Target, a transcriptional regulator from Verrucomicrobiota: MAHKIRLKKVTIVGERVLYDDLIDLLKRHHVSGWTAKNVIGEGSRGVHASDWEGSNTQIYTLVTEQIADAIMDEIAALYFENWSVVVYSQDVEVLRGNKYQAQ

Starting design, a 74-residue minibinder: PEELTEEEMEELLEELEELKEEYLENPEDEEIPKRVKAIFDLVMARAKLKYRKLRLKILTKIKFFVQIRDKINQ

The predicted pose of the binder on its target:
């Protein structure tokens, strides 16, 4: 029988100009991987999307609760004042989840 | 291209503040937005993430410039 592990799915939606910065943030928290896609959404303008880059990116990762809290705290600290960034977490159950709990 | 030094990034940040002030005094100047775009392209290509706080400050100043330009052009 497959073993289920409870994790957090952390989702970040932010301006595409911040993509590299957001990926760097995830790497500094030692996440095992991430998924990203370009998305369309309405929000405050960053660097003008129609002139320079697309509007938004969505990035998610599967992590422990401790890492999820740390990621969300740092995103709030760095971006909430001046940037359009949304971050949230969801409880998930994952098969083969041991790799997301690795020391 | 050669990576930007911390000092070069600080100089770009100071230049952006001056460009904003000059643009507010002369919003018809088409060269000011072009220089801001050049700074944006330079930072995206050559600013290291090890200077991430300074990189973010620069991107934030560029964001405010774009908001000002858009407001004036409405």
């Amino acid at each position: 029988m497959a073993h289920k592990i409870r994790l957090k799915k952390v989702t970040i939606v932010g301006e595409r100009v911040l993509y590299d910065d957001l990926i760097d943030l995830l790497k500094r928290h030692h996440v095992s991987g991430w998924t990203a896609k370009n998305v369309i959404g309405e929000g405050s303008r960053g660097v003008h999307a129609s002139d320079w880059e697309g509007s938004n990116t969505q990035i998610y990762t599967l992590v422990t609760e401790q890492i999820a809290d740390a990621i969300m705290d740092e995103i709030a600290a760095l971006y909430f004042e001046n940037w359009s960034v949304v971050v949230y977490s969801q409880d998930v159950e994952v098969l083969r989840g041991n790799k997301y709990q690795a020391q | 291209p050669e990576e930007l030094t911390e000092e070069e990034m600080e100089e770009l940040l100071e230049e952006l503040e001056e460009l904003k002030e000059e643009y507010l005094e002369n919003p018809e100047d088409e060269e000011i937005p072009k220089r801001v775009k050049a700074i944006f392209d330079l930072v995206m290509a050559r600013a290291k993430l090890k200077y991430r706080k300074l990189r973010l400050k620069i991107l934030t100043k560029i964001k405010f410039f774009v908001q000002i330009r858009d407001k004036i052009n409405q």

The site on the target combined hydrophobic side chains (V17, V47, W52, Y79, W83) with an acidic helical patch (D20, D21, D24), plus E15, R28 and N82. The binder met it with helix 2, helix 3 and the loop between them. All structures and mutation effects came from computational prediction, not measurement.

## Candidate 1

The mutations were L49->F, L59->S and D70->E. Binder L49, in the loop, had rested on the acidic patch; in helix 3, L59 had touched target V17 and W83, and D70 nothing steadily. Bearing these substitutions, the binder was predicted to bind far less strongly. No reliable pose emerged, and no single mutation could be blamed.

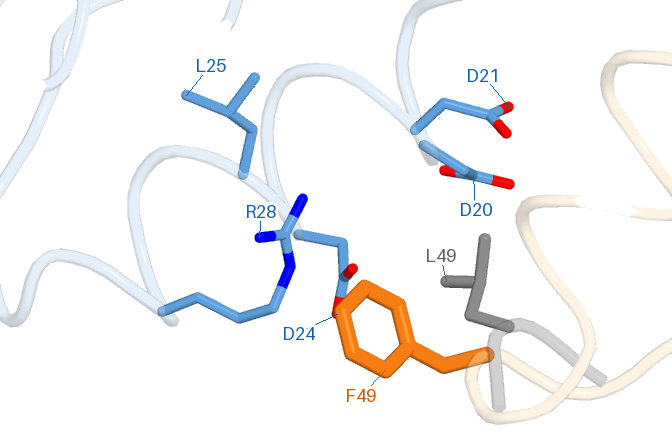
L49->F overlaid on the earlier pose near target D20, D21 and D24, with the old side chain gray, the new orange and target residues blue. The close-ups each come from a single predicted structure, whose polar contacts are dashed; the description keeps to bonds found in a majority of the models.

## Candidate 2

F64->D replaced a helix 3 ring lying against target N82. It seemed to leave predicted affinity lower. Aspartate made no steady contact, suggesting that a short, charged group suited this spot poorly.

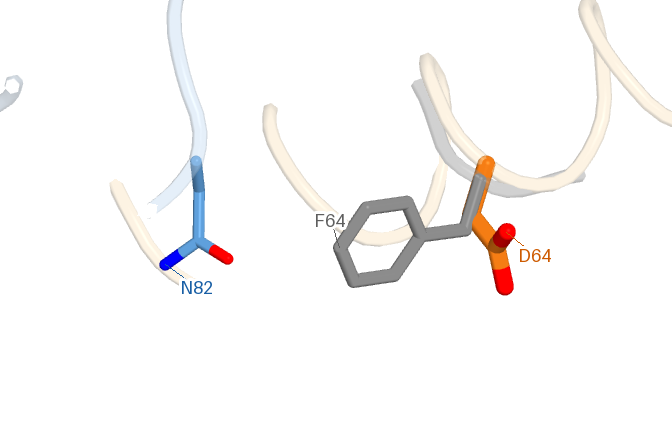
F64->D beside target N82.

## Candidate 3

L49->V, R55->Q and T60->A came together. Binder L49 had covered the acidic patch; on helix 3, R55 had formed a salt bridge with target D21, while T60 had touched N82 and hydrogen-bonded to W83. Modelled binding was greatly diminished. Without a dependable pose, the cause stayed unresolved.

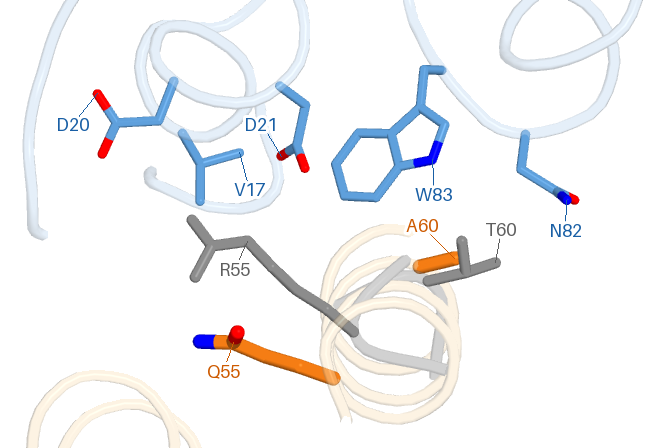
T60->A and R55->Q with target D21, N82 and W83.

## Candidate 4

L49->R at the acidic patch joined I62->F and K63->T on helix 3. Binder I62 had touched target V47 and W52, and K63 had paired with E15 and leaned on W83. The variant was predicted to bind much worse. It could not be placed reliably, and the starting design remained the parent sequence.

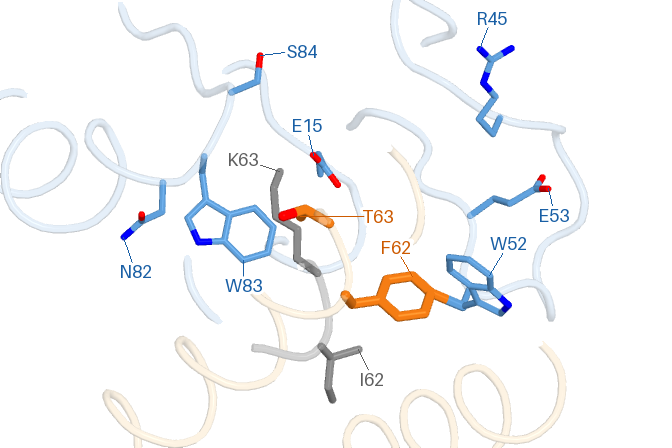
K63->T and I62->F near target E15, W52 and W83.

## Candidate 5

F40->L on helix 2 accompanied F64->L and V66->N on helix 3. Binder F40 had contacted target V17, V47 and W52; F64 had met N82; and V66 had met H48 and W52. The binder's computed hold was stronger, and this became the parent sequence.

The pose shifted. Binder L40 only grazed target V17 and E53, L64 grazed N82, and N66 hydrogen-bonded to E53. Target W52 now lay against binder M44 instead of K37. The new seating may have explained the gain.

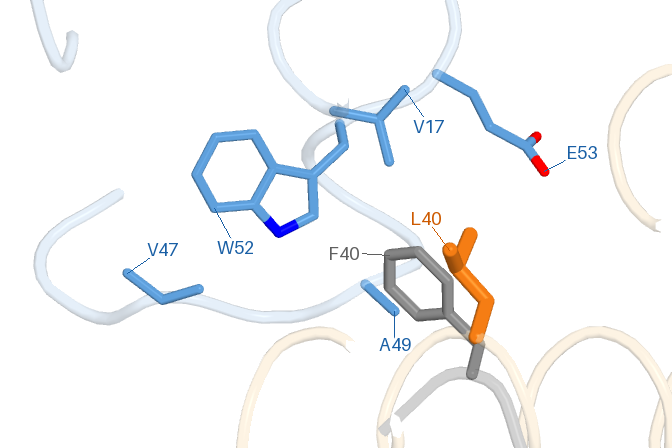
F40->L among target V17, V47, W52 and E53.

## Candidate 6

L40->F restored the ring where leucine had brushed target V17 and E53. Predicted binding deteriorated. Phenylalanine pressed on target V17 and W52, the pose moved, and binder M44 lost W52 while N66 lost E53. Leucine thus mattered in this background, perhaps by letting M44 reach the target tryptophan.

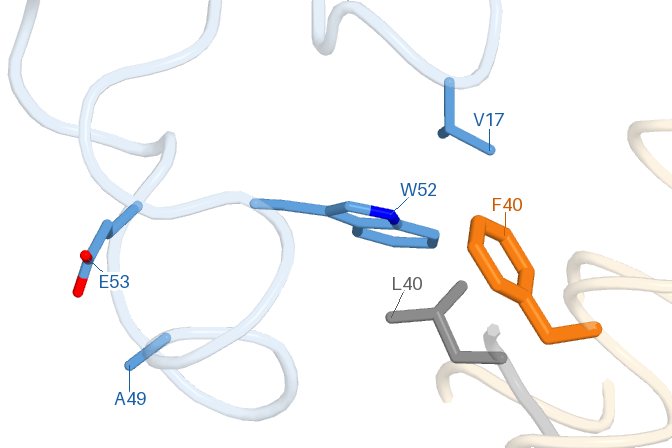
L40->F near target V17, W52 and E53.

## Candidate 7

D41->R and M44->L on helix 2 joined L49->A. Binder D41 had skimmed target S50, M44 had contacted V17 and W52, and L49 the acidic patch. With these substitutions, the binder was expected to bind less strongly. In a shifted pose, binder L44 kept both partners, R41 brushed target W52, A49 scarcely reached D24, and N66 lost its hydrogen bond. Reduced loop packing was one plausible cause.

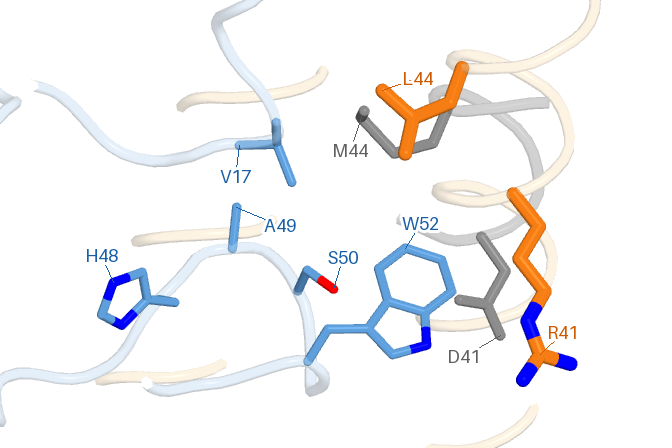
M44->L and D41->R near target V17, S50 and W52.

## Candidate 8

R52->Q, L59->K and K63->R all lay on helix 3. Binder R52 had sat against the like-charged target R28, L59 against W83, and K63 against E15, N82 and W83. Together they appeared to lower computed affinity.

Binder Q52 hydrogen-bonded to target R28, K59 gained a salt bridge to D21, and R63 kept the one to E15. However, binder L49 and R55 stopped packing against D21, and N66 released E53. The new polar contacts may not have repaid the lost packing and the cost of stripping water from lysine.

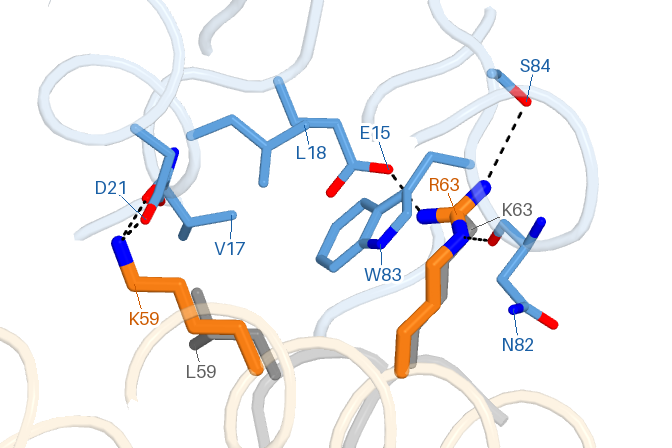
K63->R and L59->K with target E15, V17, D21 and W83.

## Candidate 9

L56->I altered a helix 3 residue resting on target Y79 and W83. The mutant's predicted binding was diminished. Isoleucine touched target L78 and Y79 instead, and binder L40 reached target W52. Branching nearer the backbone probably fitted this surface less well.

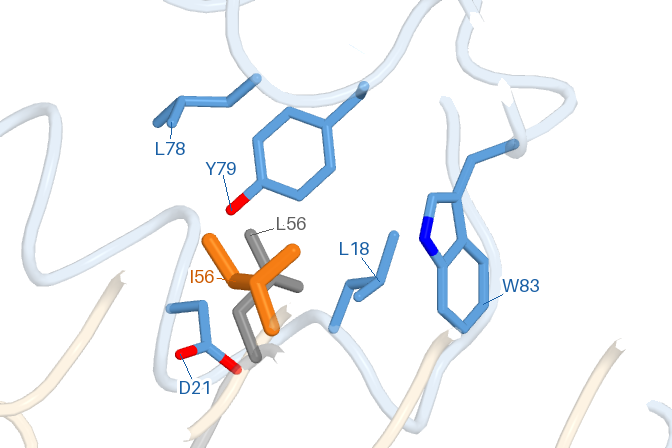
L56->I beside target L78, Y79 and W83.

## Candidate 10

M44->F replaced the methionine lying on target V17 and W52. In this variant, the modelled hold was weaker. The ring kept both partners, although binder N66 lost its bond to target E53. The contacts offered no clear explanation, but methionine's flexibility may have helped.

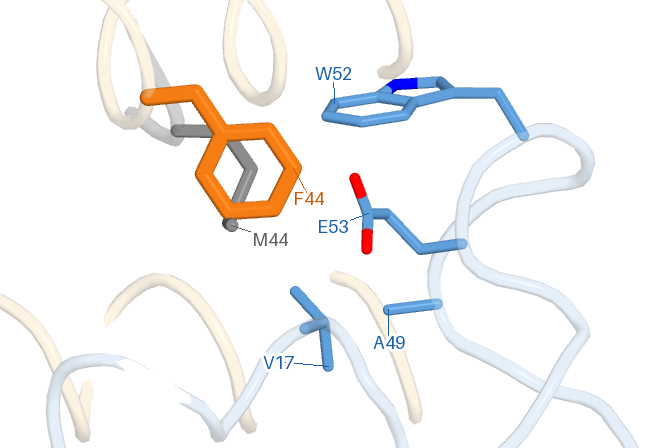
M44->F near target V17, W52 and E53.

## Candidate 11

L40->H changed the leucine lightly touching target V17 and E53. Computed binding deteriorated. Histidine only brushed V17, while binder M44 lost target W52 and N66 lost E53. As with phenylalanine, a ring here seemed to disturb other contacts.

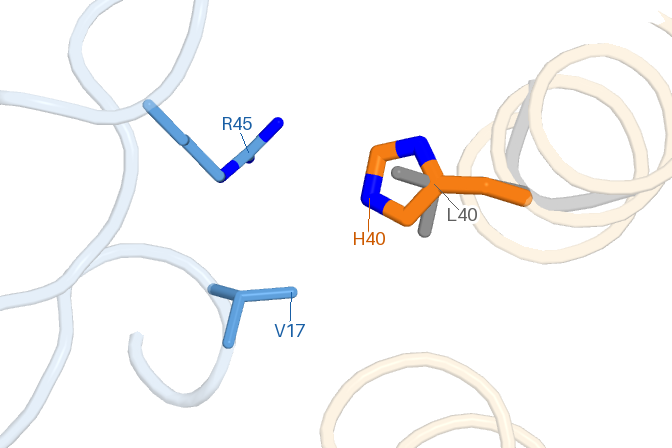
L40->H near target V17 and R45, with the old binder overlaid on the new pose.

## Candidate 12

L49->D replaced the loop leucine spanning target D20, D21 and D24. Bearing this substitution, the binder was predicted to bind far less strongly. Aspartate sat close to D24, binder R55 lost its packing on D21, and N66 lost its hydrogen bond. Charge repulsion likely compounded the loss of leucine's packing.

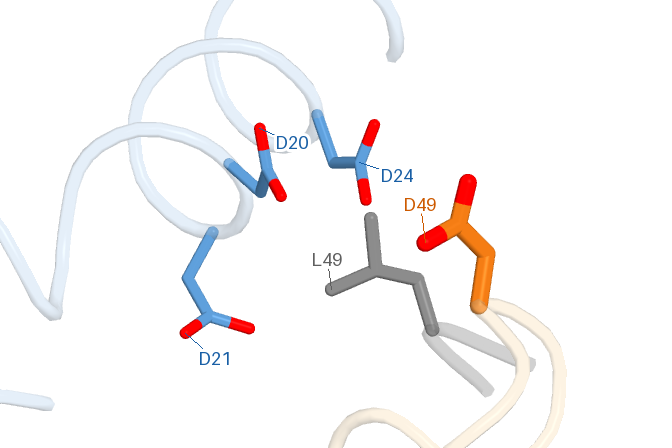
L49->D facing target D20, D21 and D24.

## Candidate 13

R55->S changed the arginine that had lain against target D21 and formed a salt bridge with it. This seemed to leave predicted affinity far lower. No trustworthy pose remained. Short, neutral serine presumably could replace neither arginine's reach nor its charge.

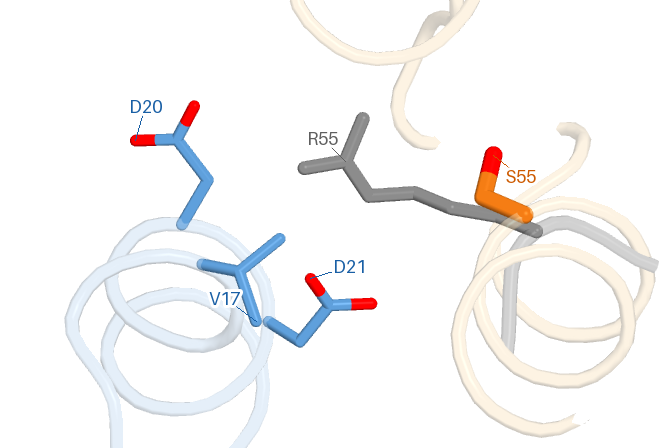
R55->S overlaid on the earlier pose near target V17, D20 and D21.

## Candidate 14

L40->F, D41->F and M44->A reshaped helix 2. Binder L40 had skimmed target V17 and E53, D41 had skimmed S50, and M44 had rested on V17 and W52. Modelled binding was sharply diminished.

The pose shifted, with both new rings on target W52 and binder A44 hardly reaching V17. Binder N66 lost its hydrogen bond, and D70 approached the like-charged target D51. Extra aromatic contact apparently did not compensate.

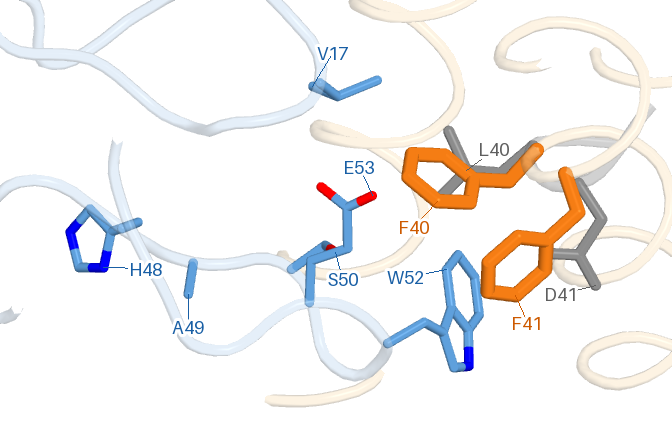
L40->F and D41->F around target V17, W52 and E53.

## Candidate 15

The mutations were L40->F, L49->K and N66->V. Binder L40 had grazed target V17 and E53, L49 had covered the acidic patch, and N66 had bonded to E53. The predicted hold was far weaker.

In a shifted pose, binder F40, I62 and V66 met target W52 while M44 lost it, and R69 paired with target D51. Binder K49 touched only D24, and R55 lost its packing on D21. Poorer coverage of the patch may have added to the cost of F40.

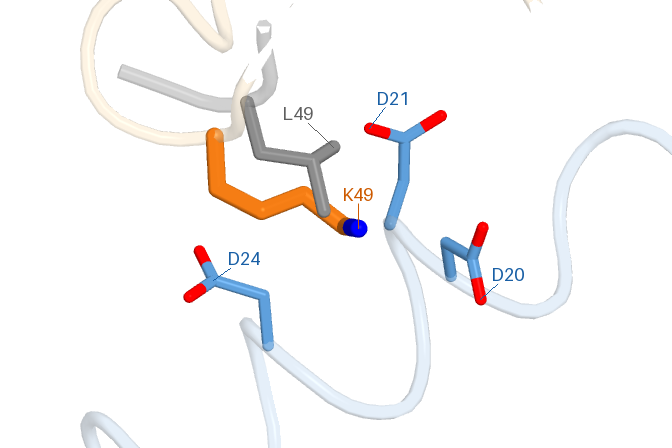
L49->K beside target D20, D21 and D24.

## Candidate 16

L40->F and N66->V, replacing the same contacts with target V17 and E53, now accompanied L49->P at the acidic patch. Computed binding deteriorated greatly. The pose moved: binder F40 met target V17 and W52, V66 met V47, P49 reached only D24, and M44 lost W52. Proline may also have constrained the loop, though its effect was not isolated.

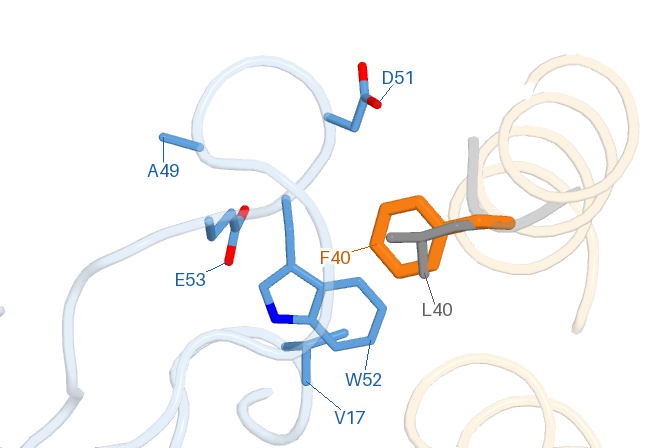
L40->F near target V17, D51 and W52.

## Candidate 17

L49->K joined T60->I and N73->R. Binder L49 had spanned the acidic patch, T60 had touched target N82 and bonded to W83, and N73, late in helix 3, had no steady partner. So substituted, the binder was predicted to bind far less strongly.

Binder K49 formed a salt bridge with target D24, I60 touched N82 and W83 without the hydrogen bond, and R73 stayed free. The pose shifted, costing helix 3 packing on target D21, R28 and Y79. The new charge pair apparently could not offset these losses.

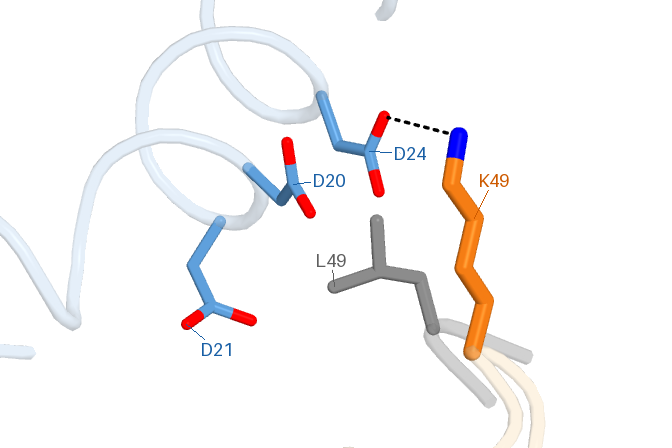
L49->K with target D20, D21 and D24.

## Candidate 18

R52->W replaced the binder arginine lying against target R28. It appeared to leave predicted affinity higher, and this became the parent sequence. The new tryptophan contacted target R28 and L78, probably relieving repulsion and giving the target arginine an aromatic face. Binder N66 lost its bond to target E53, so that bond seemed dispensable.

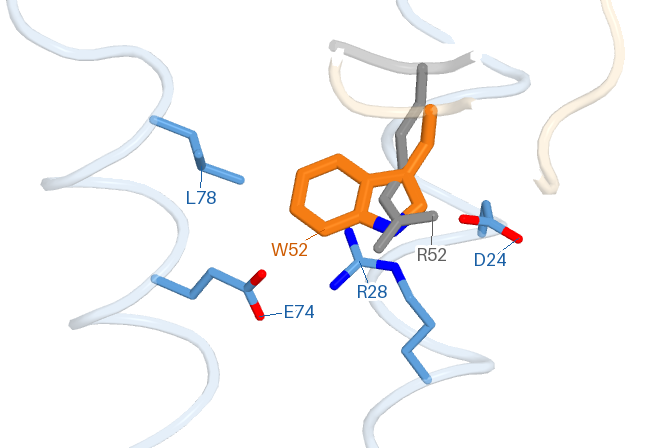
R52->W among target D24, R28, E74 and L78.

## Final design and what the target favored

The best design was candidate 18: PEELTEEEMEELLEELEELKEEYLENPEDEEIPKRVKAILDLVMARAKLKYWKLRLKILTKIKLFNQIRDKINQ

It carried F40->L, R52->W, F64->L and V66->N. Its interface was modelled with confidence, and its predicted binding was far better than that of the start.

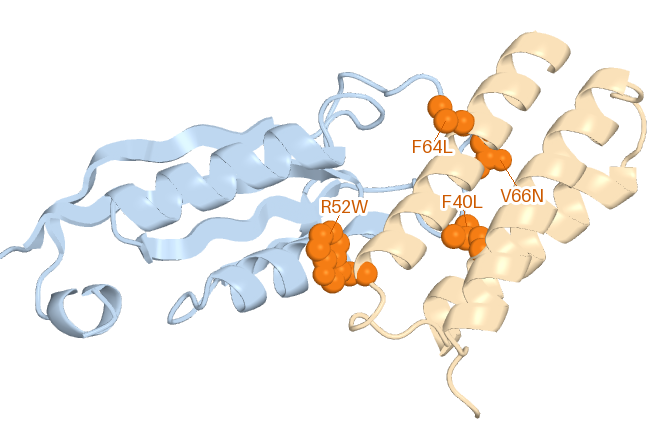
The final complex, with the target pale blue, the binder pale orange and side chains differing from the start as orange spheres.

At the target's acidic patch, the predictions favored leucine at binder position 49 for packing and arginine at 55 for pairing with D21. Along helix 3, they favored tryptophan at 52 against target R28 and L78, and leucine over isoleucine at 56 against Y79. Binder L59, the hydrogen-bonding T60 and K63 gathered around target W83, with K63 also pairing with E15, although none was mutated alone. On helix 2, the preference was for flexible methionine at 44 against target V17 and W52, with leucine at 40.

The predictions disfavored rings at binder positions 40 and 44, aspartate at 49 or 64, and serine at 55. Candidates that gained salt bridges while losing existing packing also fared worse, so the modelled interface seemed to reward close fit over added charge pairs.